How can a small, water-soluble protein hold on to a surface that is greasy in some places and charged in others? That is the problem posed by this site on an SCP2 sterol-binding domain-containing protein from Pseudomonadota, where leucines and methionines lie among arginines and loop backbone.

The target's sequence: MQDESVLLPGLRKLAQRWEQSGHQLMSRRLEGALGREFRFECHGEEPLFLRLEPNGASVGPALPDRQPHATIAMGAQDWKRVLSGRWSVMTVVLGGRANFPKHERRYIMQLSMVMQALLLLEA

The starting design, a helical minibinder of 69 residues: DDEREREELFREYLDNVRDLIALIKDFVEPLARRRGNEARAERIIRQFRGNFDPAIEMYLLYVERERRR

Predicted starting complex, target first:
């Protein structure tokens, strides 16, 4: 079996759903999330970014010279729960199991809402 | 100071619950209008409710653990 990244398949799915219809449904409520870059960290993996644009999204390796709007870190099991849609990011945050710079908390709440919505839109 | 910061985060989360509910309804309403999507819309609502309660529960467990220290 090929062990792949916990983050990468989930982030690619989020980007795909954002491009298909997510940005049309969410831009009014989450206007502040557009044009934002989020850094995702999972223990034992290279960090990745997700960027949300009005016309699309992108995923890739997080570069050290970039300044993301928010960074969120948690362990692989917690990411599996979040990326499967079982938990929200805020579940992990409120349980004290996630790390993020405190001044970024509003962006993390916006990210949590976007991810919940995209993950619930299966198909 | 970490405890206070987490409490402030929890209060902000609760203050935003209305917006979280409205966001999910915006996603579900178009589905509910389409023939054959009623069961899917109901699953989405049920899953959202299931995600909401664990966030509150995780916070309360954290507070209880801190008090026992």
């Amino acid at each position: 079996m090929q062990d792949e990244s916990v983050l990468l398949p989930g982030l690619r799915k989020l980007a795909q759903r954002w491009e298909q219809s997510g940005h049309q449904l969410m831009s009014r409520r989450l206007e502040g999330a557009l044009g934002r870059e989020f850094r995702f960290e999972c223990h034992g993996e290279e960090p990745l970014f997700l960027r949300l644009e009005p016309n699309g999204a992108s995923v890739g390796p997080a570069l050290p010279d970039r300044q993301p709007h928010a960074t969120i870190a948690m362990g692989a099991q917690d990411w599996k729960r979040v990326l499967s849609g079982r938990w929200s990011v805020m579940t992990v945050v409120l349980g004290g199991r996630a790390n993020f710079p405190k001044h970024e908390r509003r962006y993390i709440m916006q990210l949590s809402m976007v991810m919940q919505a995209l993950l619930l839109l299966e198909a | 100071d970490d405890e206070r910061e987490r409490e402030e985060l929890f209060r902000e989360y609760l203050d935003n619950v209305r917006d979280l509910i409205a966001l999910i309804k915006d996603f579900v309403e178009p589905l509910a209008r389409r023939r054959g999507n009623e069961a899917r819309a109901e699953r989405i609502i049920r899953q959202f409710r299931g995600n909401f309660d664990p966030a509150i529960e995780m916070y309360l467990l954290y507070v209880e653990r801190e008090r026992r220290r």

All structures and outcomes here are computed, and none has been checked by experiment. Each mutation is made in the working design, the best binder so far.

## Position 13

In the binder's first helix, Tyr13 rests against the target's Met90 and Leu94. What happens with tryptophan in place of Tyr13?

The mutant comes out ahead in the prediction and becomes the working design. Trp13 meets the same residues, probably covering them more fully with its larger ring. Elsewhere, binder Asn51 gains a hydrogen bond to target Gln116.

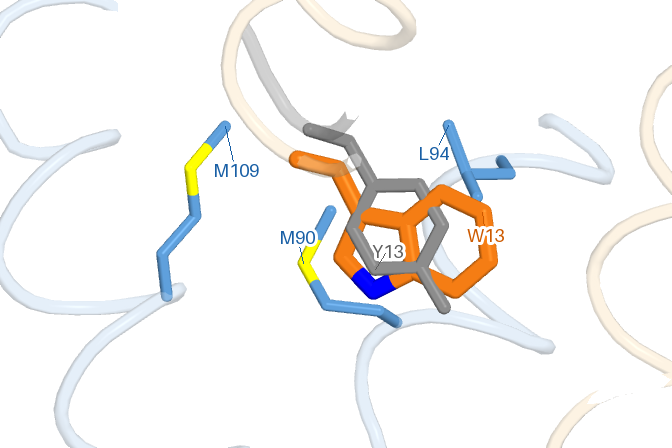
Tryptophan (orange) in place of Tyr13 (gray), with the target's Met90, Leu94 and Met109 (blue). In every panel, a dashed line is a polar contact in that particular model; the text goes by what most predictions agree on, which may be fewer bonds.

## Position 16

Asn16 only grazes target Met109 and Met113. How does valine in place of Asn16 fare?

Predicted binding is reduced. Valine settles against both methionines, but binder Asn51 loses hydrogen bonds to target Arg86 and Gln116. The distant losses may outweigh the local gain.

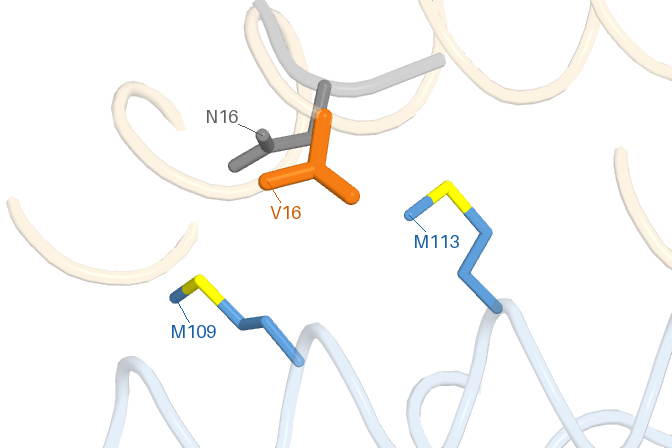
Valine in place of Asn16, with target Met109 and Met113.

## Position 43

On the second helix, Arg43 brushes the target's Glu122 and Ala123. What about phenylalanine in place of Arg43?

The calculation strongly disfavors it. No reliable placement of the binder emerges, so contacts cannot tell us why.

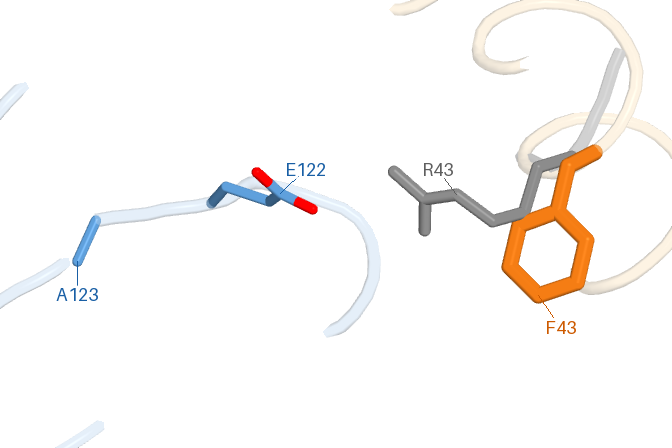
Phenylalanine in place of Arg43, with target Glu122 and Ala123.

## Position 62

Late in the second helix, Tyr62 lies over the target's loop residues Gly95 and Gly96. What does isoleucine in place of Tyr62 do?

This mutant is predicted to bind more weakly. Isoleucine makes no lasting contact with the target. Glycines leave backbone exposed, which a flat ring probably covers better than a short, branched chain.

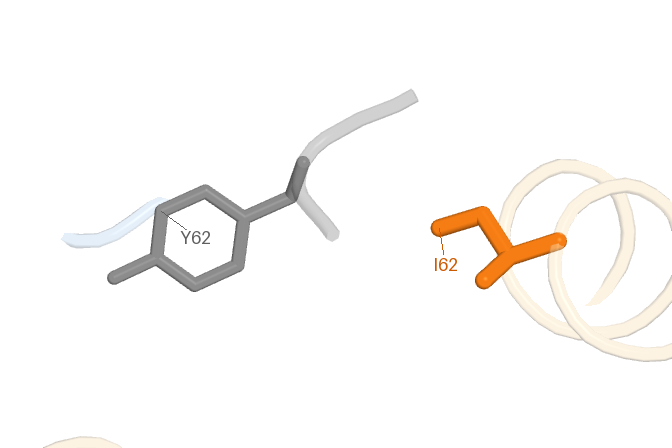
Isoleucine in place of Tyr62, with the earlier binder superimposed on the new pose.

## Position 47

Gln47, on the second helix, leans on target Leu120. What would you expect from arginine in place of Gln47?

Predicted binding is improved, and the mutation is kept. Arginine still touches that leucine and adds a hydrogen bond to its backbone. A long chain ending in hydrogen-bond donors seems suited to both jobs.

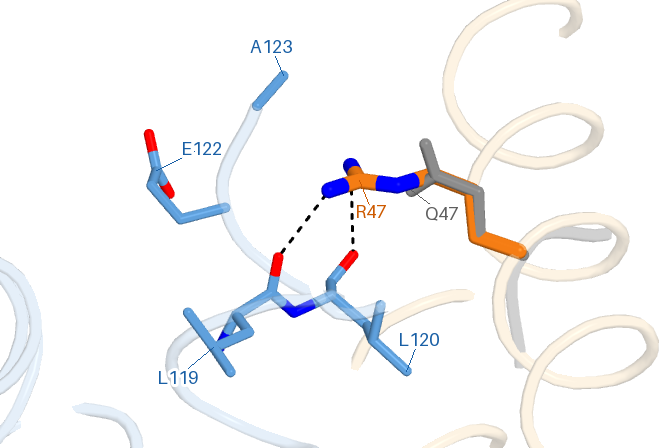
Arginine in place of Gln47, with target Leu119, Leu120, Glu122 and Ala123.

## Position 62 again

Tyr62 still covers target Gly95 and Gly96. How about tryptophan in place of Tyr62?

Predicted binding is far stronger, and Trp62 joins the working design. It spans both glycines and also reaches target Leu94, suggesting that a broad, flat surface suits this spot.

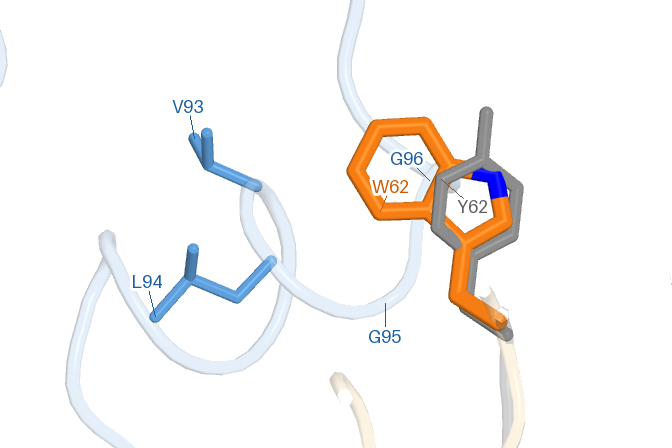
Tryptophan in place of Tyr62, with target Val93, Leu94, Gly95 and Gly96.

## Position 8

Glu8, early in the first helix, has no regular partner on the target. Does asparagine in place of Glu8 matter?

Predicted binding is essentially unchanged, so Glu8 stays. Asparagine finds no partner either, which probably explains why the charge is dispensable.

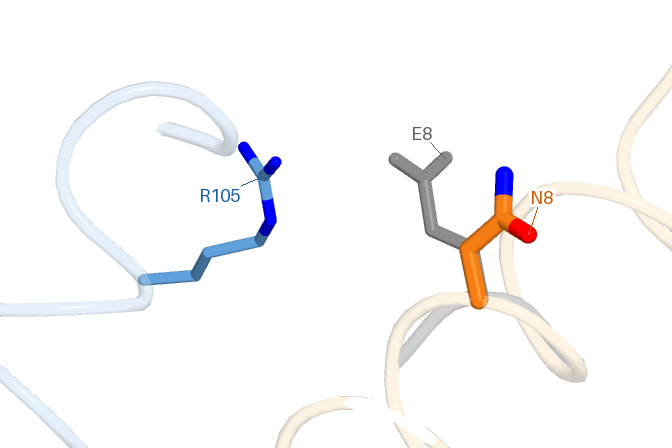
Asparagine in place of Glu8, with target Arg105.

## Position 55

Ala55, in the second helix, sits against target Thr91. What follows from glycine in place of Ala55?

The mutant comes out far behind in the prediction. Glycine only skims target Thr91 and Leu94, while binder Trp13 and Pro54 lose touch with target Met109 and Trp87, respectively. Removing the methyl group may both leave a gap and loosen the helix.

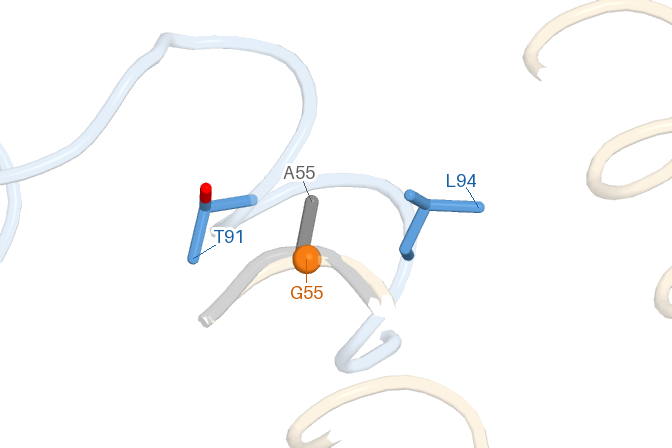
Glycine in place of Ala55, with target Thr91 and Leu94.

## Position 58

A turn along, Met58 touches target Trp87, Thr91, Gly95 and Arg97. What is the effect of alanine in place of Met58?

The calculation rates the two about equally, and Met58 remains. Alanine keeps only the threonine contact, while the backbone of binder Ala55 gains a hydrogen bond to that threonine. Perhaps this compensates, or perhaps methionine's contacts contribute little.

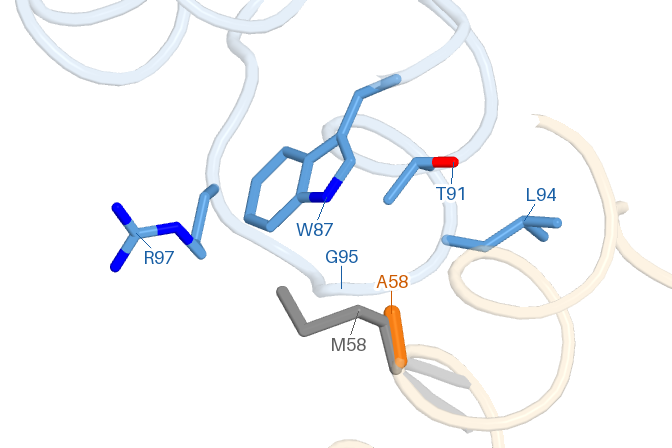
Alanine in place of Met58, with target Trp87, Thr91, Gly95 and Arg97.

## Position 51

From the second helix, Asn51 hydrogen-bonds to the target's Gln116 and the backbone of its Gly85 and Trp87, and touches its Trp87, Ser88 and Leu120. How does valine in place of Asn51 compare?

Predicted binding is weaker. Valine still meets target Trp87 and Ser88, but its side chain cannot form hydrogen bonds, the likely source of the loss.

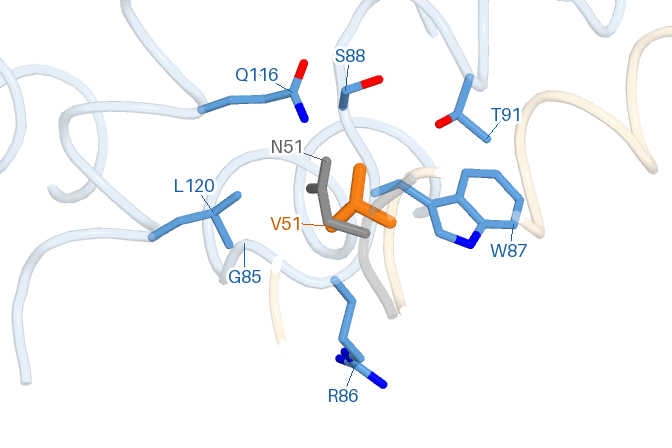
Valine in place of Asn51, with target Gly85, Trp87, Ser88, Gln116 and Leu120.

## Position 59

Tyr59, also on the second helix, presses on target Leu94. What if we put leucine in place of Tyr59?

The mutation is disfavored by the calculation. Leucine has no stable hold on the target, and binder Leu9, Phe10 and Trp62 also lose target Leu94, although binder Met58 gains it. The ring may help organize this hydrophobic cluster.

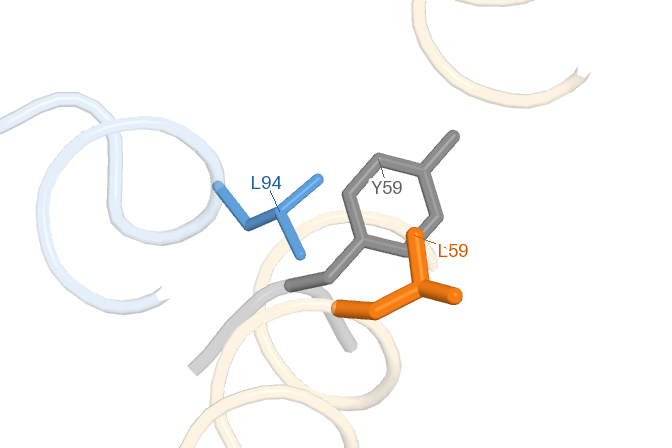
Leucine in place of Tyr59, with target Leu94.

## Position 43 again

In the working design, Arg43 makes no persistent target contact. What comes of glutamate in place of Arg43?

This mutant falls behind in the prediction. Glutamate has no partner either, and binder Arg47 and Asn51 lose their hydrogen bonds to the backbone of target Leu120 and Trp87, respectively. Both mutations tried here remove a positive charge near target Glu122, so longer-range attraction may matter.

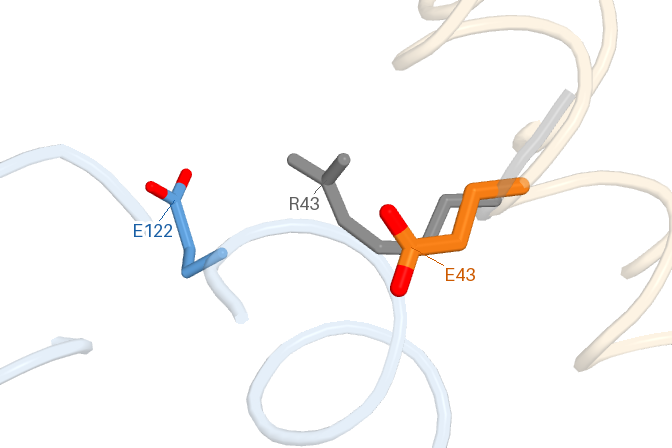
Glutamate in place of Arg43, with target Glu122.

## Position 23

Back on the first helix, Leu23 nestles against target Met26, Arg29 and Leu30. Where does methionine in place of Leu23 leave us?

Predicted binding is about the same, so Leu23 is retained. Methionine touches target Leu30, Met113 and Ala117, apparently trading one greasy patch for a comparable one.

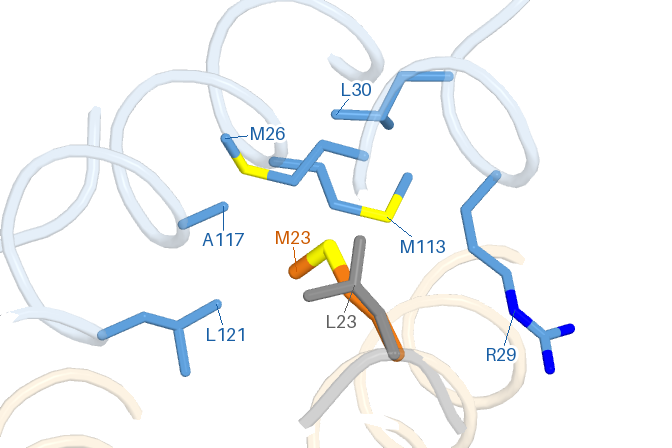
Methionine in place of Leu23, with target Met26, Arg29, Leu30, Met113 and Ala117.

## Position 59 again

Tyr59 still rests on target Leu94. What do you make of phenylalanine in place of Tyr59?

The two come out roughly level in the prediction, and tyrosine stays. Phenylalanine preserves the contact that leucine loses, implying that the ring matters more than the hydroxyl.

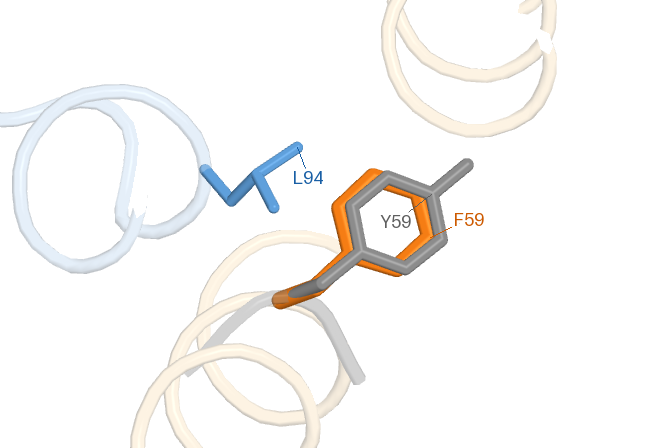
Phenylalanine in place of Tyr59, with target Leu94.

## Position 13 again

Trp13 now touches target Met90, Leu94 and Met109. With binder Arg47 and Trp62 present, what does tyrosine in place of Trp13 do?

The mutant is predicted to bind far more weakly. Tyrosine keeps target Met90 and Leu94 but misses Met109, supporting the idea that the larger ring covers this patch better.

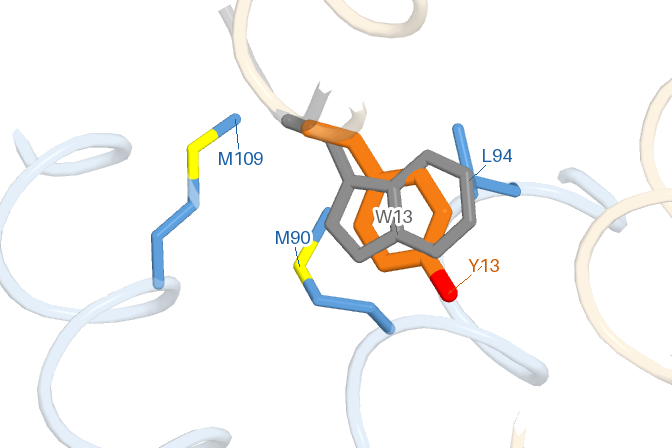
Tyrosine in place of Trp13, with target Met90, Leu94 and Met109.

## Position 27

Phe27, on the first helix, contacts target Leu25 and Leu121. How is asparagine in place of Phe27 received?

The calculation shows no real preference, and Phe27 is kept. Asparagine touches only target Leu121, so the ring's extra packing seems to add little.

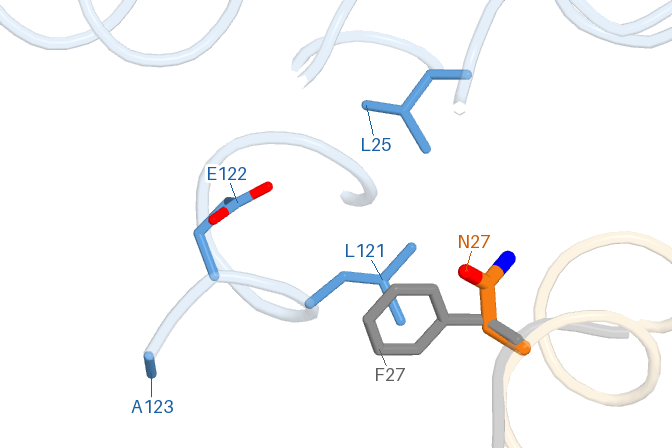
Asparagine in place of Phe27, with target Leu25 and Leu121.

## Position 44

Ile44, on the second helix, lies just within reach of target Leu120 and Leu121. Does valine in place of Ile44 make a difference?

Predicted binding hardly moves, leaving the working design as it is. Valine grazes only target Leu121; presumably there is little contact here to lose.

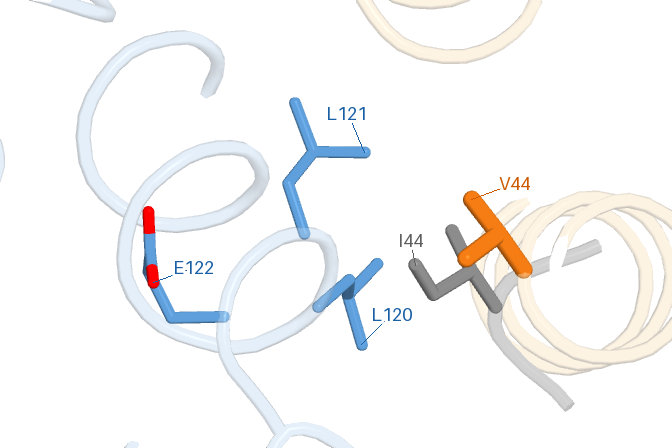
Valine in place of Ile44, with target Leu120, Leu121 and Glu122.

## What the target wants

The best design carries tryptophan in place of Tyr13, arginine in place of Gln47 and tryptophan in place of Tyr62. It comes out far ahead of the start in the prediction, with a confidently modelled interface.

Its sequence: DDEREREELFREWLDNVRDLIALIKDFVEPLARRRGNEARAERIIRRFRGNFDPAIEMYLLWVERERRR

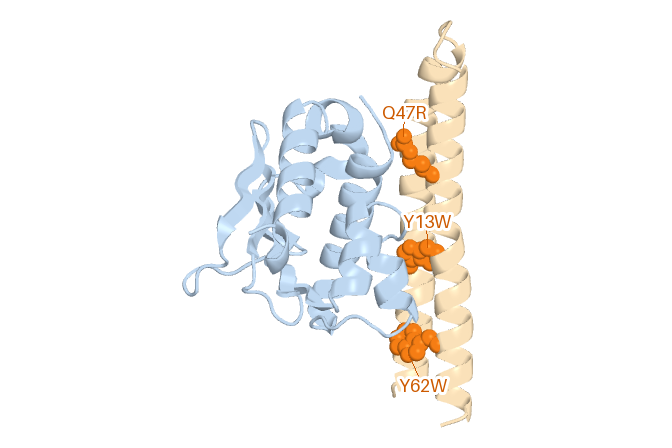
The final complex, with the target pale blue, the binder pale orange and the changed side chains as orange spheres.

The predictions favor aromatic side chains around the target's Leu94: tryptophan at binder position 13 beside the methionines, tryptophan at 62 over the glycines, and tyrosine or phenylalanine at 59. They also favor hydrogen bonds to target backbone from the binder's Arg47 and Asn51, alanine over glycine at 55, and keeping its Asn16 and Arg43. Binder Glu5, Glu12, Asp26 and Arg40 form modelled salt bridges with target Lys102, Arg105, Arg29 and Glu122, respectively, though no mutant tests them.

Binder positions 8, 23, 27, 44 and 58 tolerate the mutations tried. The calculation disfavors shrinking the ring at 13, exchanging those at 59 or 62 for branched aliphatic chains, giving up the positive charge at 43, and replacing the interface asparagines with valine, even beside greasy neighbors.